Swapping residues in a nanobody against a CsbD family protein

The target was a CsbD family protein from Paracoccus, possibly a single domain of it: MEWDRVAKNWLKLREDIQDKWSELSDEEIDIVAGNRERLAGKLQEKYGWTREHAEGEVDRFLRMGGTHGPGGGPDD

The starting binder was a nanobody, numbered here sequentially rather than by an antibody scheme: QVQLVETGGGLVQAGGSLRLSCVASGGNAYIAAMGWFRQAPGKERDFVAGILLSLGITYYQDSVKGRFTISRDNAKNTVYLQMNSLKPEDTAVYYCKAHLSDRLRRGVEFEVWGRGTLVTVSS

Folding the sequences together gives this model.
């Protein structure tokens, strides 16, 4: 069912974000709502990064699915 | 463990309205989504409406669009189903369902159902 799939995909994305950036609370992840720009801004705020660095980390995360296995390839 | 409690069911005449509530309580789980399903006698349990709690995005079965509205109160971990223009074919046991993740154990995701509340629409 489409609804169940959407709910499960959202849970998976939230878990991946928490695994990557453990300093983000559940509430902070909810505020970003899966939005690339909001996530970058929250990371900038939370980790003290420049906007450029935060955006780079988010783009890398979205491209790689959040984690690297052994022997992960170079980005870009 | 998270428990879901439905309230608001009952007997109503066709054309009437009811408002169902589902309150999630207990446990230390993150609740990402809540929804309503219904099961009429002799039928399979069917999706009615759902909402992603933090996002506010709603989904509806075609047969209830325009008549039913799902809403939320995140401060109370509660969702509502406002049912208007009720028809005898809406008669069913209505179940609340939640999609959760365990706050303490990474990667543990599960679904919880309420016990249901009976809605009877008389013609």
């Amino acid at each position: 069912m489409e609804w169940d799939r959407v709910a499960k995909n959202w849970l998976k994305l939230r878990e991946d974000i928490q695994d990557k950036w453990s300093e983000l609370s559940d509430e902070e992840i909810d505020i970003v709502a899966g939005n690339r720009e909001r996530l970058a801004g929250k990371l900038q705020e939370k980790y003290g990064w420049t906007r450029e660095h935060a955006e780079g980390e988010v783009d890398r995360f979205l491209r790689m699915g959040g984690t690297h296995g052994p022997g992960g390839g170079p980005d870009d | 463990q998270v428990q879901l409690v439905e309230t608001g069911g009952g007997l109503v005449q066709a054309g009437g309205s009811l408002r169902l509530s589902c309150v999630a309580s207990g446990g230390n789980a993150y609740i990402a989504a809540m929804g309503w399903f219904r099961q009429a006698p002799g039928k399979e349990r069917d999706f009615v409406a759902g909402i992603l709690l933090s996002l506010g995005i709603t989904y509806y079965q075609d047969s209830v669009k325009g008549r039913f509205t799902i809403s939320r109160d995140n401060a109370k971990n509660t969702v509502y189903l406002q049912m208007n223009s009720l028809k005898p074919e809406d008669t069913a046991v209505y179940y609340c369902k939640a999609h959760l993740s365990d706050r303490l154990r990474r990667g543990v995701e599960f679904e919880v159902w309420g016990r249901g509340t009976l809605v009877t629409v008389s013609s």

The site was mostly helical and lay between target residues M1 and A33. It mixed nonpolar side chains, including W3, V6, A7, W10 and L11, with charged ones such as D4, R14, E15, D19, D26 and D30. All structures and outcomes below are model predictions, plausible but never measured. Each mutant was built on, and compared with, the best design so far, called the template.

The first mutant was G50Y/Y59W, in CDR2. G50 grazed target W3, and Y59 lay against target W3 and V6. Predicted affinity was essentially unchanged, so the template stayed. Both new rings touched W3, but binder A33 and L52 lost their contact with it, suggesting that the added bulk merely traded one contact for another.

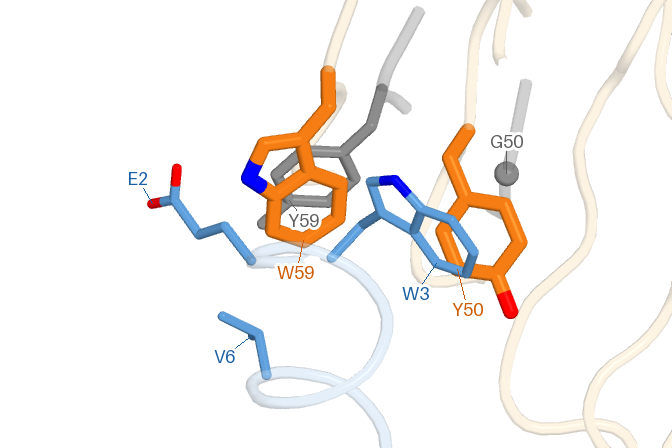
G50Y/Y59W near target E2, W3 and V6, with old side chains gray, new ones orange and target residues blue. In every panel, a dashed line is a polar contact in that particular model; some don't hold up in repeat predictions, and the text doesn't count them.

In L52G/H99Q, the leucine had touched target W3 and V6, while the CDR3 histidine had hydrogen-bonded to target D4 and rested against A7 and K8. The pair was predicted to be damaging and was dropped. The model could not place this mutant reliably. Glycine may have left a hole over the nonpolar patch, though glutamine could share the blame.

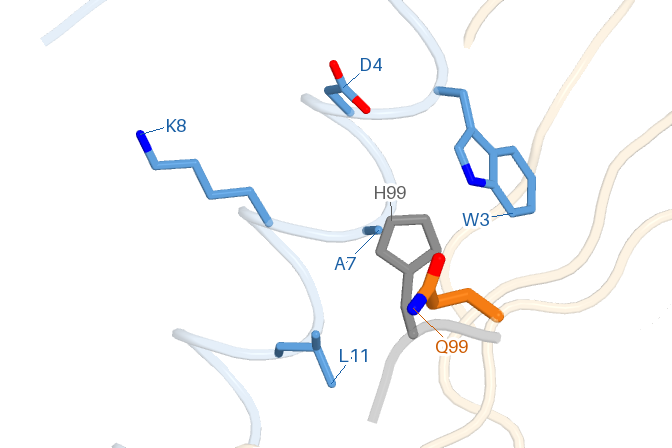
H99Q with target W3, D4, A7, K8 and L11.

L52I/H99K replaced the same two residues, with the same starting contacts. Predicted affinity rose, and this mutant became the template. I52 left target W3 to cover V6, A7 and W10. K99 lay along target W3 and A7 and formed a salt bridge with D4, which binder K97 gave up. Lysine plausibly suited a spot needing both a hydrocarbon stem and a positive tip, but neither swap was tested alone.

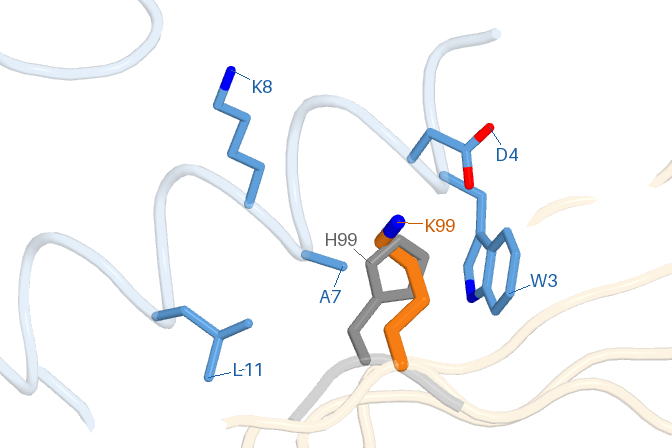
H99K with target W3, D4, A7, K8 and L11.

Next came G50P/L55M. G50 had only brushed target W3, whereas L55 sat on target W10 and A33. Predicted binding was greatly reduced, and the template was kept. No dependable pose emerged. Proline may have distorted the strand leading into CDR2, or methionine may have fitted less well than leucine.

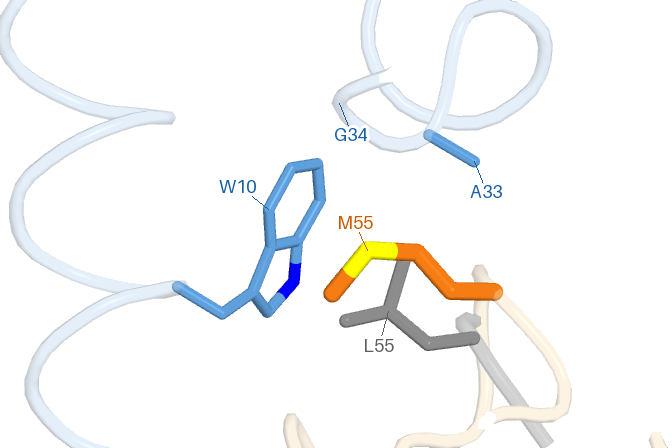
L55M beside target W10, A33 and G34.

Y30W/S101I altered CDR1 and CDR3. Y30 had hydrogen-bonded to target W10, R14 and D30 and leaned on L11, which binder S101 scarcely reached. The swaps were computed to be highly unfavorable and were discarded. The pose was too uncertain to read, but tryptophan lacks the hydroxyl that probably served those polar partners.

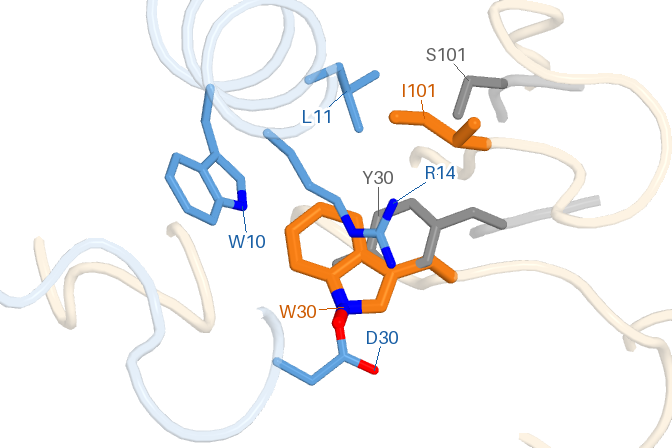
Y30W/S101I among target W10, L11, R14 and D30.

L55I/Y59R changed the leucine on target W10 and A33 and the tyrosine on target E2, W3 and V6. Predicted affinity fell sharply, leaving the template in place. There was no trustworthy pose. Position 59 had accepted tryptophan, so it may need a ring, although isoleucine's branching at 55 could also have mattered.

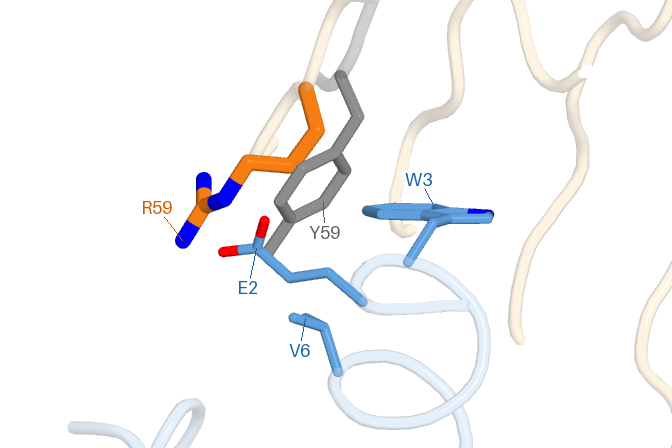
Y59R next to target E2, W3 and V6.

In A33Q/G107D, binder A33 had nestled against target W3, and the backbone of G107 had hydrogen-bonded to target E15. This combination was predicted to destabilize the complex severely and was dropped. With no convincing pose, the reasons were guesses: glutamine might crowd W3, and aspartate might repel E15.

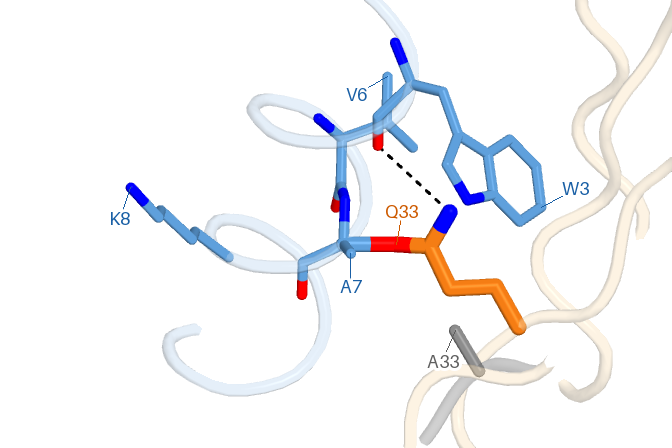
A33Q facing target W3, V6, A7 and K8.

I51L/E109K involved an isoleucine whose backbone hydrogen-bonded to target W3 and a glutamate lying on target L11. The swaps were predicted to be tolerated, without displacing the template. Both contacts survived, K109 added a salt bridge to target E15, and binder K97 regained target D4. Exposed charge pairs often gain little, since they compete with water.

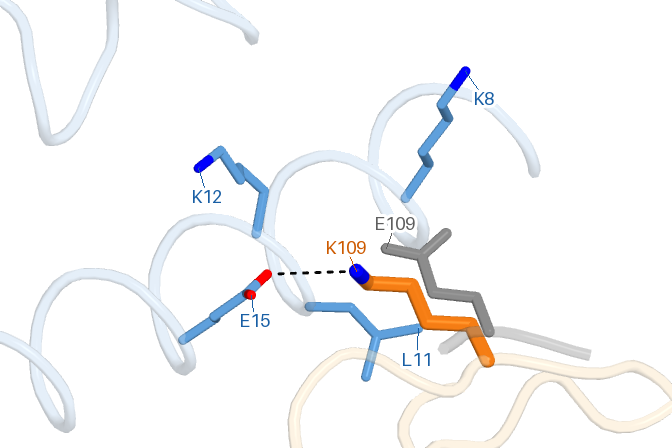
E109K near target K8, L11, K12 and E15.

S54H/S101T replaced two serines. S54 had hydrogen-bonded to target W10 and touched D30, and S101 had skimmed target L11. Predicted binding was about the same, and the template remained. H54 kept the D30 contact without the hydrogen bond, while T101 settled on L11. That bond therefore looked dispensable, unless other gains masked its loss.

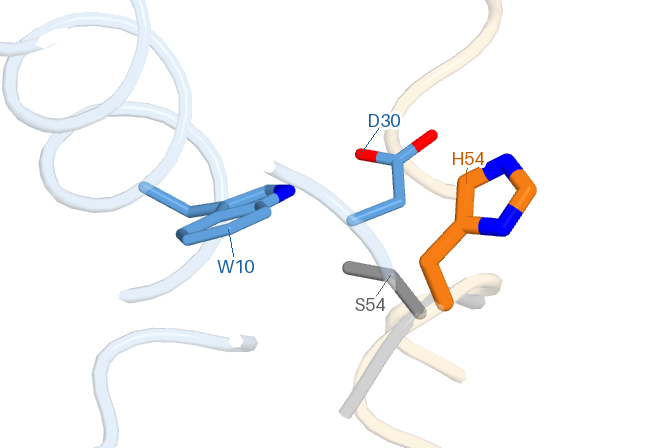
S54H beside target W10 and D30.

S54A/I57T revisited the serine on target W10 and D30, along with an isoleucine that had no lasting target contact. The pair was predicted to be advantageous and became the template. A54 fitted against both W10 and D30, while T57 stayed clear of the target. A methyl group may have suited the tryptophan's edge, though an indirect effect of T57 could not be excluded.

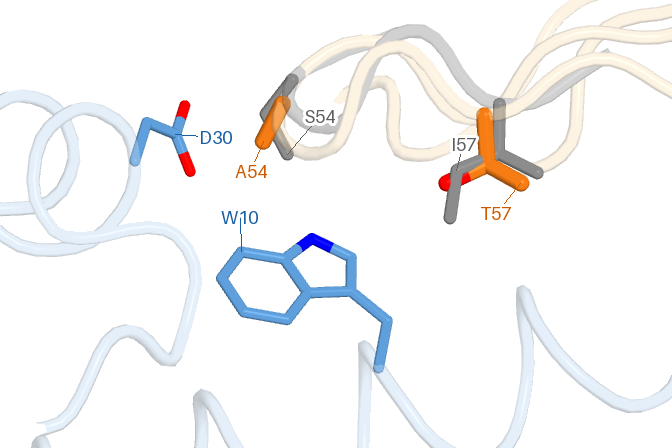
S54A/I57T with target W10 and D30.

In G35Y/R103H, G35 had lightly touched target W3. R103 had formed a salt bridge with target D26, while sitting near the like charge of target R14. Predicted affinity dropped steeply, so neither swap was kept. The model found no reliable pose. A tyrosine may not have fitted beside W3, and the shorter, mostly neutral histidine would be a poor partner for D26.

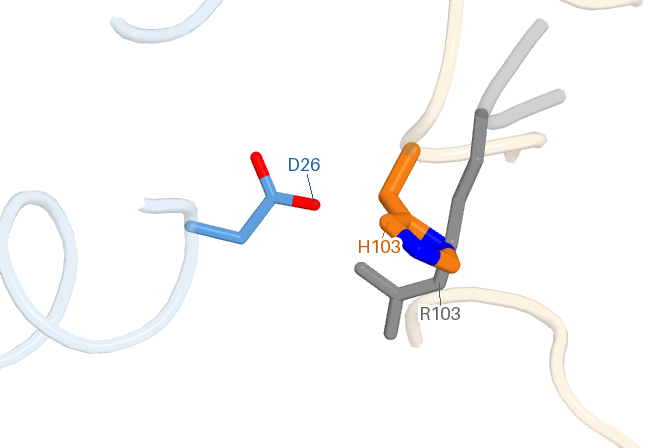
R103H and target D26.

Y30D/S101Y exchanged the tyrosine that hydrogen-bonded to target W10 and D30 and covered L11 and R14, plus the serine now resting on target L11. The result was computed to be very unfavorable, and the template stood. The new aspartate made no stable target contact, although Y101 reached L11 and R14. A short acid probably could not replace the ring and may have been repelled by target D30.

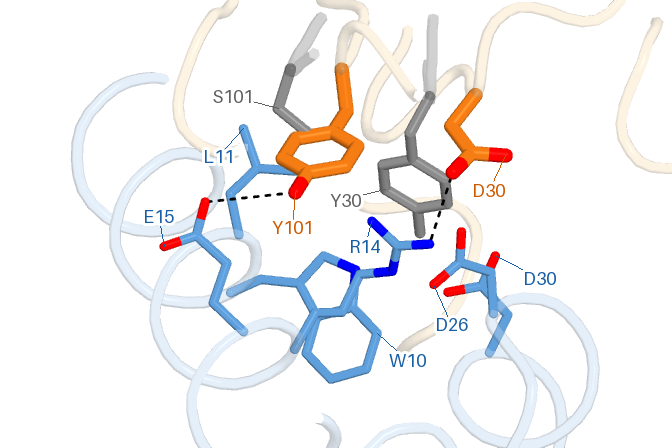
Y30D/S101Y with target W10, L11, R14, E15, D26 and D30.

L104P/F110Y changed two CDR3 residues, neither in steady contact with the target. Predicted binding improved, making this the template. The backbone of P104 hydrogen-bonded to target R14 and Q18, and binder R105 lay against Q18 and bonded to its backbone. Binder R103 lost both its salt bridge to target D26 and its closeness to R14, and G107 released target E15. Proline may have favored a different loop shape, but Y110, still away from the target, could have helped.

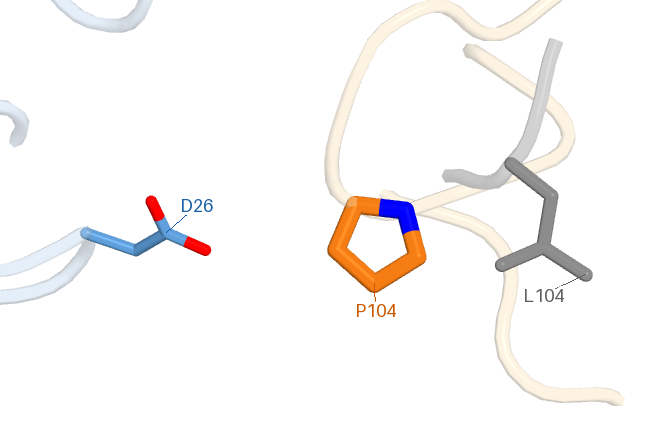
L104P and target D26, with the old binder superposed on the new pose.

In A29G/E109V, the alanine had no persistent target contact and the glutamate lay on target L11. Predicted affinity fell, and the mutant was set aside. V109 still touched L11, but binder P104 lost its hydrogen bond to target Q18. Since lysine had been tolerated at 109, length may have mattered more than charge, or glycine may have loosened CDR1.

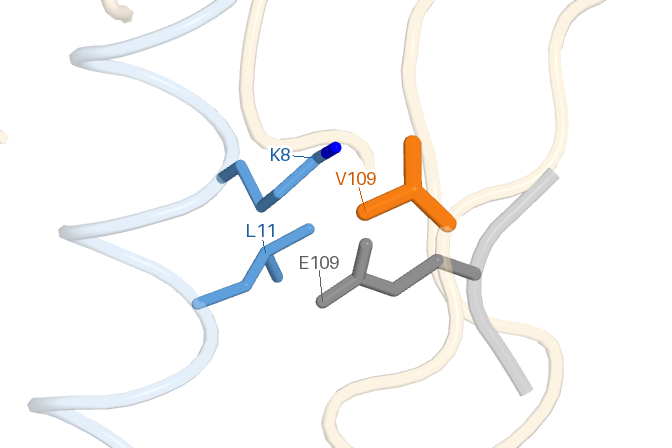
E109V near target K8 and L11.

K97T/E109D shortened the lysine on target W3 and the glutamate on target L11. These swaps were predicted to destabilize the complex and were not retained. Both new residues kept their partners, yet binder K99 slipped off target A7 and P104 again lost Q18. The longer side chains may have helped hold CDR3 in position.

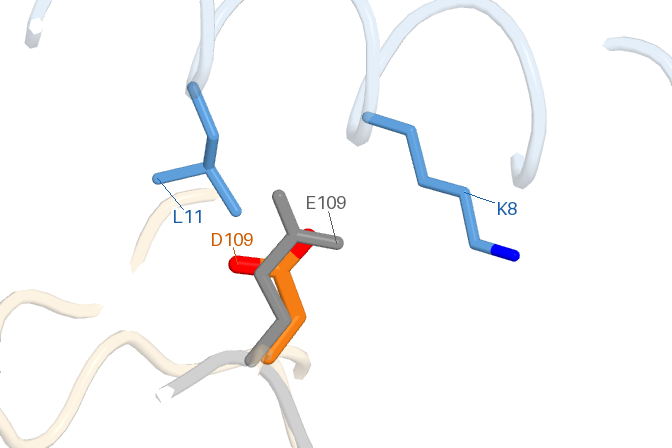
E109D near target K8 and L11.

A54S/L55P replaced the alanine on target W10 and D30 and the leucine on target W10 and A33. Predicted binding was reduced, so the template held. S54 kept only D30 and P55 only A33, and binder I52 also left W10. Uncovering that tryptophan was the likely cost, though R105 also lost its bond to target Q18.

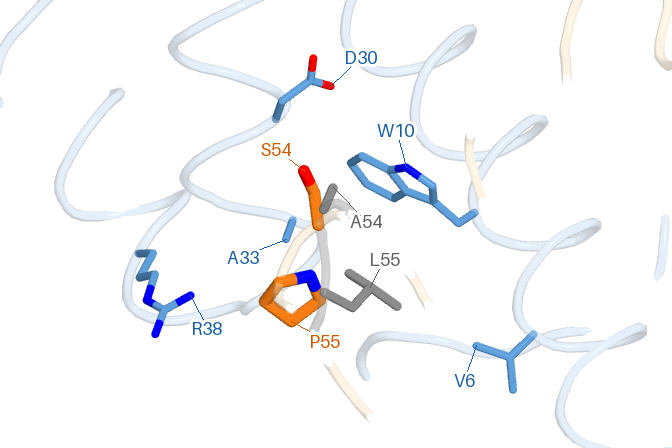
A54S/L55P with target V6, W10, D30, A33 and R38.

In K97I/R105K, the lysine had touched target W3, and the arginine had lain on target Q18 and hydrogen-bonded to its backbone. The pair was predicted to be severely damaging and was dropped. The pose shifted: I97 stayed on W3, but K105 merely grazed target R14, and P104 lost Q18. Lysine preserved the charge at 105 but lacked arginine's flat hydrogen-bonding head, which may explain part of the loss.

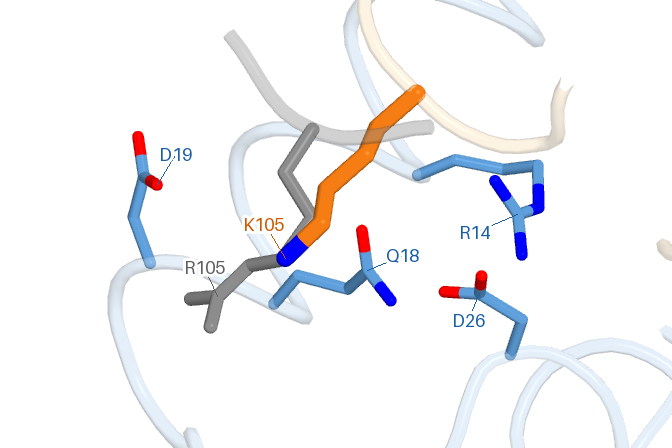
R105K among target R14, Q18, D19 and D26.

Y30Q/M34V swapped the tyrosine spanning target W10, L11, R14 and D30, and a methionine with only a slight touch on target W3. Predicted affinity fell a long way, and the template was unchanged. Q30 retained just the hydrogen bond to D30. The backbone of V34 bonded to W3, but binder P104 and R105 both left target Q18. A polar tip without the ring was apparently not enough, although valine may have contributed.

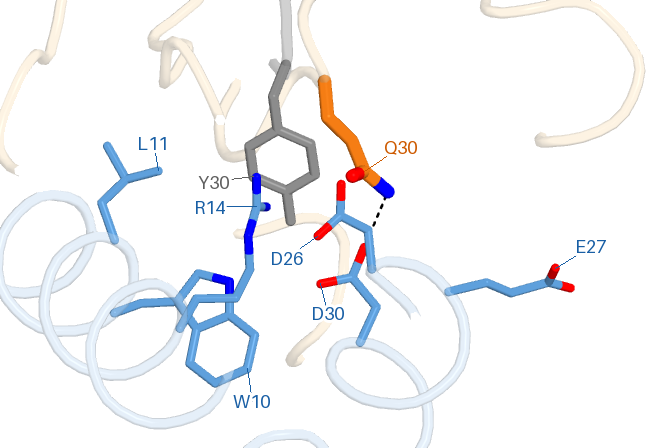
Y30Q with target W10, L11, R14, D26, E27 and D30.

The best design carried L52I/S54A/I57T/H99K/L104P/F110Y. Its predicted binding was far better than the starting nanobody's, with moderate confidence in the modelled interface. Its sequence was: QVQLVETGGGLVQAGGSLRLSCVASGGNAYIAAMGWFRQAPGKERDFVAGIILALGTTYYQDSVKGRFTISRDNAKNTVYLQMNSLKPEDTAVYYCKAKLSDRPRRGVEYEVWGRGTLVTVSS

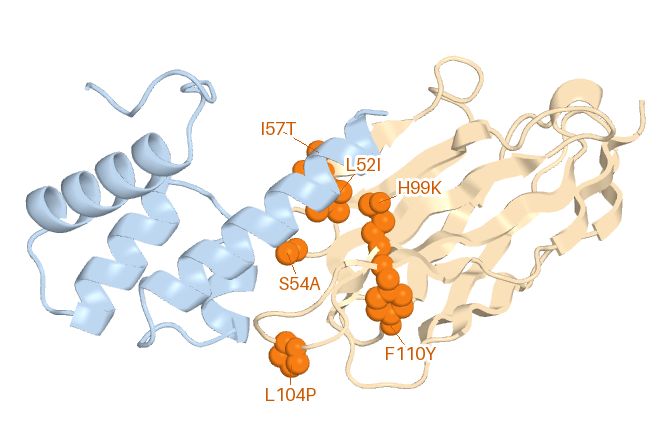
The final complex, with the target pale blue, the binder pale orange and side chains that differ from the start as orange spheres.

The predictions favored nonpolar cover for the target's two tryptophans. Target W3 was enclosed by binder A33, F37, F47, Y59 and the stems of K97 and K99, whose positive tip paired with target D4. Target W10 was best served by isoleucine at 52, alanine at 54 and leucine at 55. Binder position 30 appeared to need tyrosine, with its ring over target L11 and R14 and hydrogen bonds to W10 and D30. In CDR3, the model favored P104 and R105 against target Q18, R106 paired with target D19, and a long side chain at 109 over target L11.

The changes to avoid, by these predictions, were replacing Y30, L55, K97 or R105, shortening residue 109, putting proline at 50, glycine at 52 or arginine at 59, and adding bulk at binder positions 33 or 35. Because every swap was tested with a partner, each of these preferences remains an inference.